Scientist: The surface this binder covers is rich in tryptophan, running along an exposed strand edge and onto a short helix. The target is a DUF6504 domain-containing protein from a Bacillota bacterium, and the binder is an 80-residue minibinder.

Target: MKVRQRQIEVLLDQQGEPASFSWPGQREVVAEIIDKWWEGGRWWAGEGEMIVYRLLTRRGGLYEIHFHSGEGTWWLDRVFD

Starting design: QPPIRLRIYQPKSAANLGAGSELARRMRAAAYRIAASLRGLSRAELAREVRYPDPDGFVFLVRFDPRRNRLDITLLRILQ

In silico complex, binder last:
Amino acid sequence: MKVRQRQIEVLLDQQGEPASFSWPGQREVVAEIIDKWWEGGRWWAGEGEMIVYRLLTRRGGLYEIHFHSGEGTWWLDRVFD
Amino acid sequence: QPPIRLRIYQPKSAANLGAGSELARRMRAAAYRIAASLRGLSRAELAREVRYPDPDGFVFLVRFDPRRNRLDITLLRILQ
């Protein structure tokens, strides 16, 4: 089931990477960052970039979340399975 | 004409950079400079895969995805 984008809370490790996140009804602990990439918004104007993480959790779930640097907010984009 | 979108990949094999680190910021800035230098190129010119060694020691692989109208810049390594 895909999740429409939803704002979430993320706790970071000492390296500034996601360690856990929550969304309604559950908390997930990150076991592994599978992939990481930056997406530029209006990069030609110096605006709006995101960092996207593809995460494997301790419960075995696979998720994509992103940080929107302009807003300072985290978002859940996809839940795989 | 929609502007070319940009994605910058940082695989673990290339570097262990925290997203907020100064080195990650410098890497992104180098990738943005490459993207800016490519804005005027034709689709045929963009279709080539190109390695871009940056003066700051970053080595990138640059590939254009025409379906997504997106430039994909992958950090391959950091030279020391």

How do they meet?

Colleague: The binder's first strand pairs with the target strand carrying W37 and W38, while its first helix lies against target W38, W43 and E49. All structures and outcomes here are computed, not measured.

Scientist: The first round mutates the binder with I8F+M27K+R28M+A35L. Is that a stronger binder or a weaker one?

Colleague: A much weaker one, by prediction. Binder I8, M27 and R28 lay against target W38, R28 paired with target E49, and A35 touched target W43. The variant cannot be placed reliably, and no single mutation can be blamed.

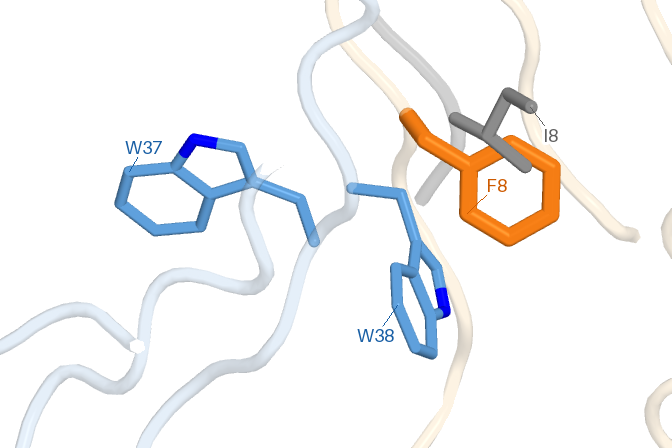
I8F laid onto the earlier design's pose near target W37 and W38, with the old side chain gray, the new one orange and target residues blue. Only one of the repeated predictions is pictured each time, with dashes for its possible hydrogen bonds; only those that persist from model to model count as bonds in the text.

Scientist: Describe how A36N binds compared with the best design so far.

Colleague: About equally, in the model. The helix alanine only grazed target W43, whereas asparagine hydrogen-bonds to it. Binder R39 also reaches target W44, but binder K12 loses target I33, perhaps cancelling the gains. The starting design stays.

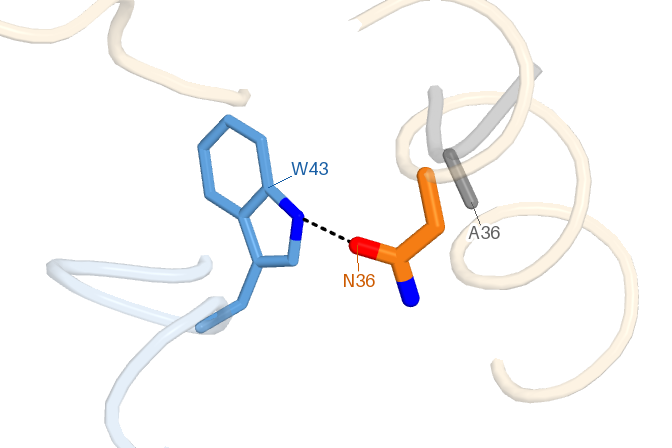
A36N beside target W43.

Scientist: Is R7E a gain or a loss?

Colleague: Seemingly a large predicted loss. This strand arginine rested on target W37 and formed a salt bridge with target E39. Glutamate would put like charges together, which may explain why no dependable pose emerges.

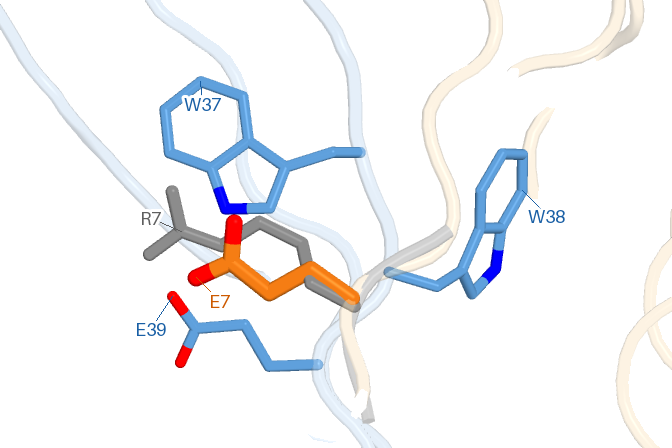
R7E with target W37, W38 and E39.

Scientist: Does Y32W make it a weaker binder?

Colleague: Yes, it is predicted to be weaker. The helix tyrosine leaned on target W43 and hydrogen-bonded to target E49. With tryptophan the placement is uncertain; its broad, rigid ring may fit poorly here.

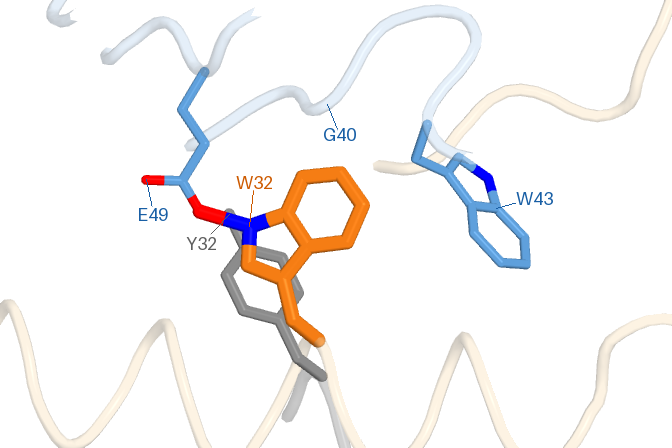
Y32W with target G40, W43 and E49.

Scientist: Would Y9L bind more weakly or more strongly?

Colleague: More weakly, the prediction says. The strand tyrosine lay against target W37, and leucine yields no convincing complex. I infer that a flat aromatic ring covers that tryptophan better than a shorter, branched chain.

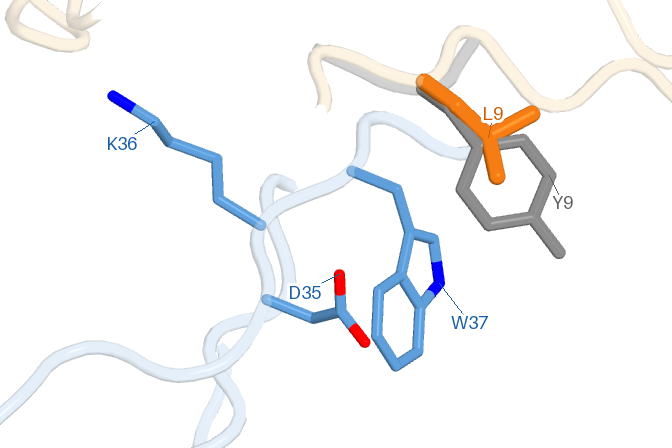
Y9L with target D35, K36 and W37.

Scientist: Which describes K12R+R28Y+Y32R+R39L, stronger or weaker?

Colleague: Far stronger by prediction, so it becomes the best design so far. On the helix, Y28 trades the salt bridge with target E49 for close contact with target G40 and E49. Binder R32 lies along target W43 and hydrogen-bonds to its backbone, and L39 rests on that ring, which the arginine had hardly reached. Binder R12 lets go of target I33, while loop residue A19 meets target F67 and W74. Better burial of aromatic surface is plausible, but this round cannot divide the credit.

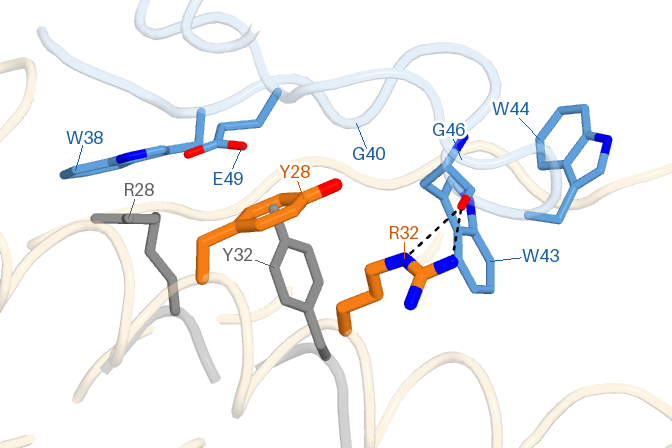
Y32R and R28Y with target W38, G40, W43 and E49.

Scientist: On that new base, how does A35T bind?

Colleague: More weakly, in the model. Both residues touch target W43 from the helix, and new contacts even appear with target G40, so the contacts don't explain it. Threonine's polar, branched side chain may suit this helical spot less well.

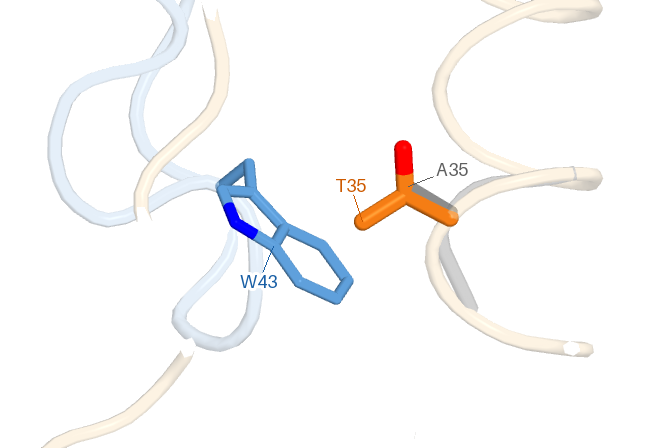
A35T beside target W43.

Scientist: Would you call L39I a gain or a loss?

Colleague: Seemingly neither, a predicted wash. Both hydrophobic isomers rest on target W43. Extra hydrogen bonds from the binder's loop to target K36 and Q15 bring no clear benefit, and leucine stays.

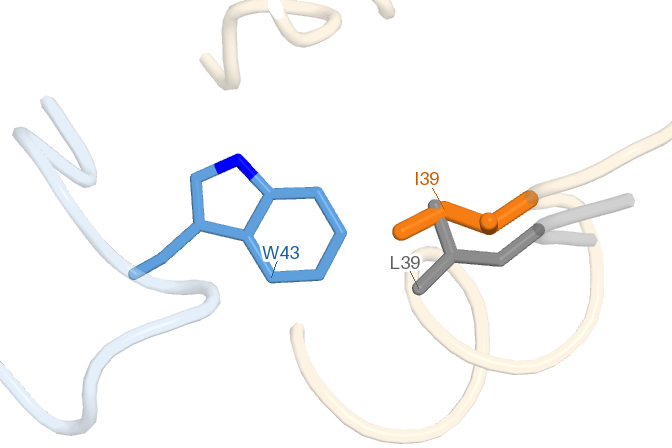
L39I beside target W43.

Scientist: Does P3I+Q10M+N16Q+G20Y weaken binding?

Colleague: Yes, the computed loss is large. Among these loop residues, I3 keeps target W44, M10 shifts from target W38 to K36, Q16 loses a hydrogen bond to target Q15, and Y20 reaches target F67. Meanwhile binder A19 leaves target F67 and W74. The tyrosine may displace the loop, though its effect isn't isolated.

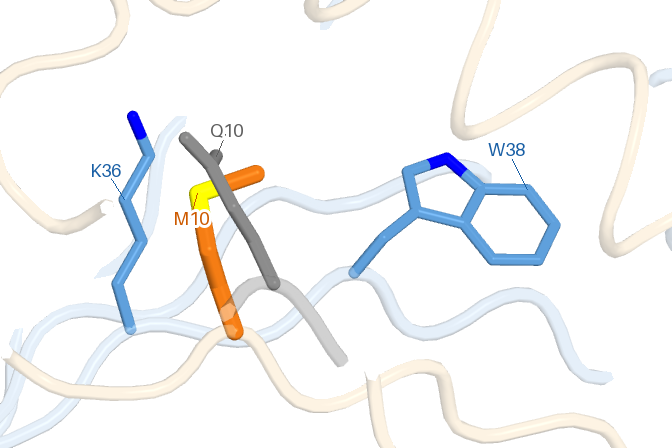
Q10M with target K36 and W38.

Scientist: Would I8V be weaker or stronger?

Colleague: Most likely stronger, by prediction, and it becomes the best design so far. Valine keeps the strand's backbone hydrogen bond to target W38 but gives up the side-chain contact. Binder Q10 gains backbone and side-chain bonds to target K36, while binder L6 loses its bond to target G40. The smaller residue may let the strand settle toward the Q10 end.

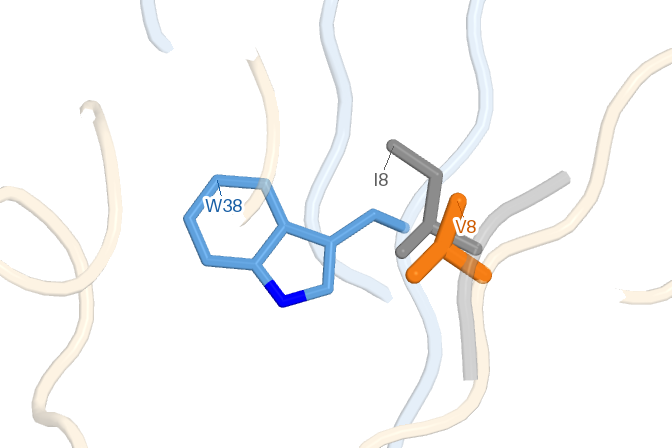
I8V beside target W38.

Scientist: Is V8I+N16R+Y28R+L38F a stronger binder than that, or a weaker one?

Colleague: A far weaker one, as modelled. Binder I8 regains contact with target W38, and R28 forms a salt bridge with target E49. However, binder R16 leaves target Q15, and Q10 loses side-chain bonds to target K36 and W38. Binder position 38 stays off the interface. The individual effects can't be separated here.

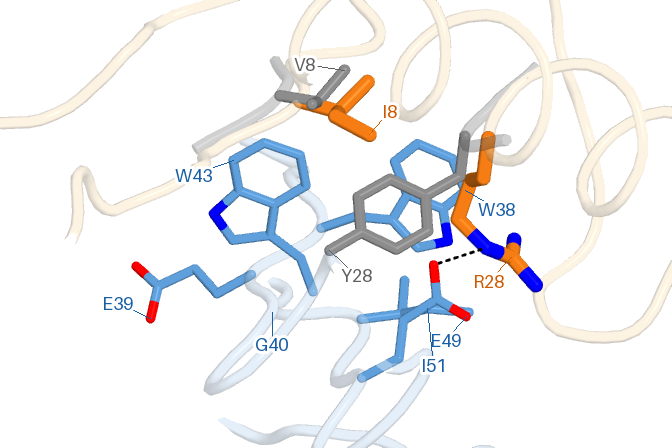
Y28R and V8I with target W38, W43 and E49.

Scientist: Describe how Y28R binds on its own.

Colleague: Much more weakly than the best design so far, by prediction. Tyrosine lay against target W38 and E49. Arginine still touches W38 and restores the salt bridge, but binder Q10 again loses its side-chain bonds. Apparently an aromatic ring is worth more here than a charge pair, perhaps because exposed charges are already well satisfied by water.

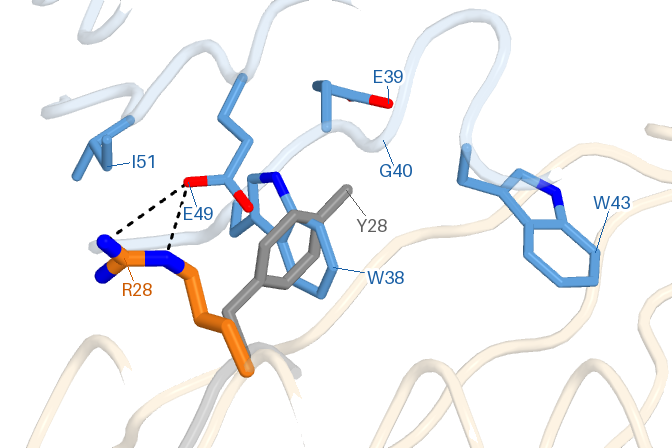
Y28R with target W38, W43 and E49.

Scientist: Gain or loss for L6E+Y9F+G18S+L39M?

Colleague: Seemingly a heavy predicted loss. Binder L6 and L39 touched target W43, Y9 covered target W37, and G18 skimmed the target loop around G16. The variant has no trustworthy pose. Putting a charge beside W43 is one suspect, but only a suspect.

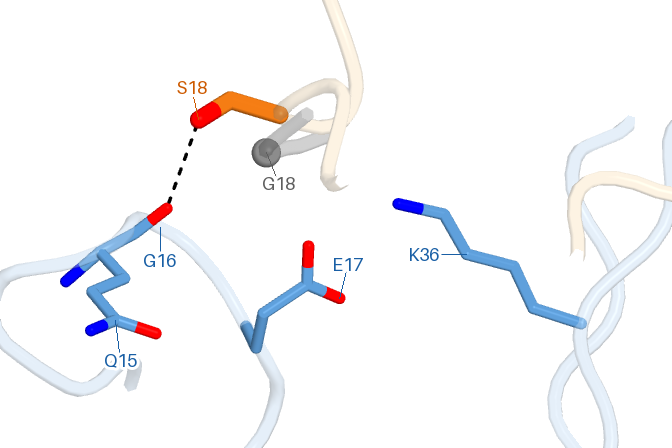
G18S with target Q15, G16, E17 and K36.

Scientist: Does I4P+V8I+Y9I+Y28R make a weaker binder?

Colleague: Yes, much weaker in the prediction. Binder P4 keeps the backbone bond to target W43, I8 touches target W38, and I9 still meets target W37. The R28 salt bridge returns and Q10's side-chain bonds vanish, as with Y28R alone, which could account for much of the loss.

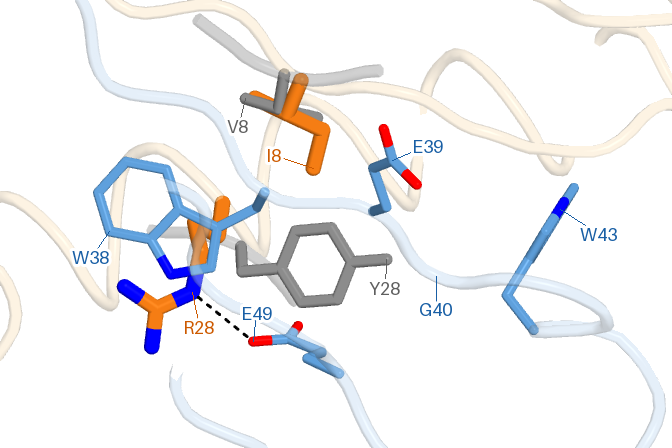
Y28R and V8I with target W38, W43 and E49.

Scientist: Would I4P alone be weaker or stronger?

Colleague: Most likely weaker, by prediction. This loop residue's backbone bond to target W43 survives, so the contacts offer no explanation. Proline might restrict the backbone leading into the strand.

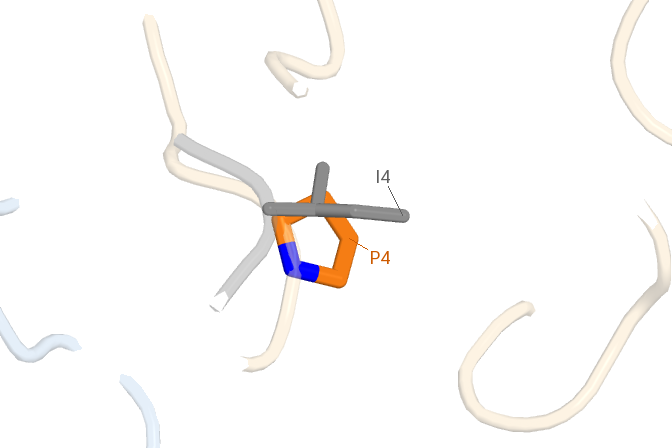
I4P, with no target residue close enough to be drawn.

Scientist: Is R48A stronger or weaker?

Colleague: Neither; its modelled binding is equivalent. Neither arginine nor alanine in this binder loop makes lasting contact with the target, so the charge seems dispensable. The mutation isn't kept.

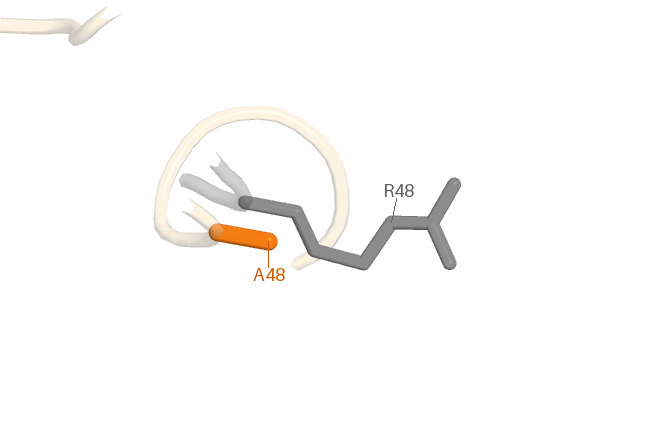
R48A, with no target residue close enough to be drawn.

Scientist: How does P66A compare?

Colleague: It is expected to bind about as well as the best design so far. This loop position is also off the interface with either residue. Binder Q10 swaps a hydrogen bond to target W38 for simple contact, and proline stays.

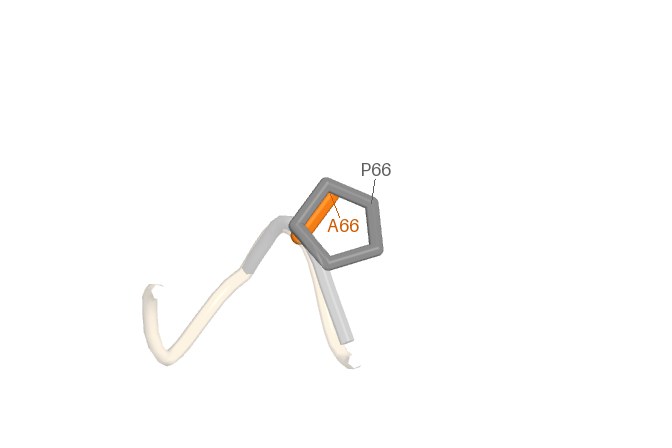
P66A, with no target residue close enough to be drawn.

Scientist: Is G18P a gain or a loss?

Colleague: Seemingly a wash in the prediction, so it isn't adopted. Glycine only brushed the target, whereas proline rests against target Q15. Binder N16 loses that same residue, and A19 loses target F67 and W74, so the loop appears to exchange contacts without net benefit.

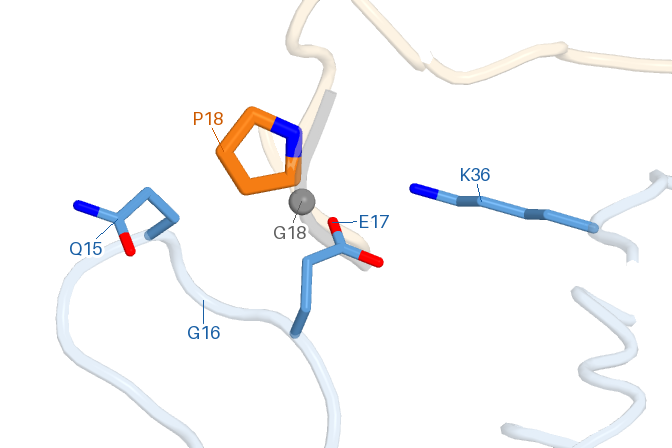
G18P with target Q15, G16, E17 and K36.

Scientist: With valine now at position 8, does L39I weaken binding?

Colleague: No, predicted binding is again equivalent. Isoleucine meets target W43 as leucine does, and binder A19 loses target F67 at no clear cost. Either hydrophobic shape seems to serve, and leucine remains.

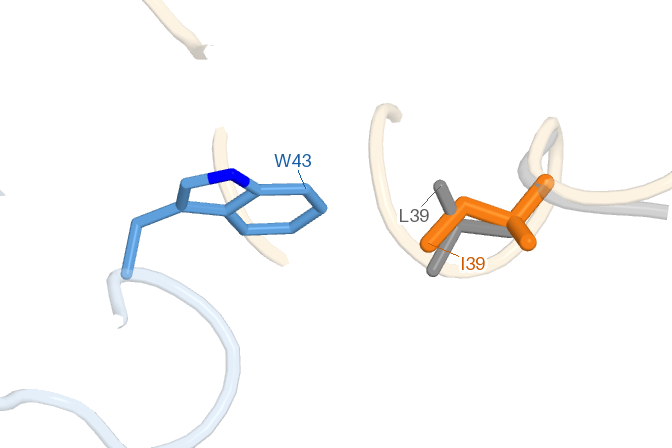
L39I beside target W43.

Scientist: Which design is best overall?

Colleague: The one carrying I8V+K12R+R28Y+Y32R+R39L. It is predicted to bind far better than the start, with a confidently modelled interface.

Final design: QPPIRLRVYQPRSAANLGAGSELARRMYAAARRIAASLLGLSRAELAREVRYPDPDGFVFLVRFDPRRNRLDITLLRILQ

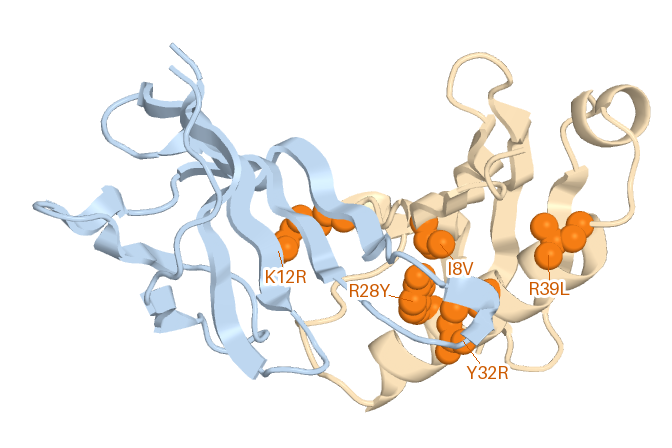
The final complex, with the target pale blue, the binder pale orange and side chains that differ from the start as orange spheres.

Scientist: So what does this target want from a binder?

Colleague: The predictions favor a strand paired with the target's edge and a helix covering its tryptophans. On the strand, they favor a positive R7 opposite target E39, a small V8 at target W38 and an aromatic Y9 against target W37. Just beyond, binder Q10 hydrogen-bonds to target K36 and W38.

On the helix, they favor tyrosine over arginine at position 28, against target W38 and E49. Target W43 is surrounded by the binder's hydrophobic L6, long R32, small A35 and either leucine or isoleucine at 39, although L6 and R32 were never tested in isolation. Binder positions 48 and 66 tolerate alanine.

The predictions argue against glutamate at binder position 7, leucine at 9, tryptophan at 32, threonine at 35 and proline at 4. They also caution against valuing a new salt bridge or hydrogen bond for its own sake, since several appear in variants expected to bind no better, or much worse.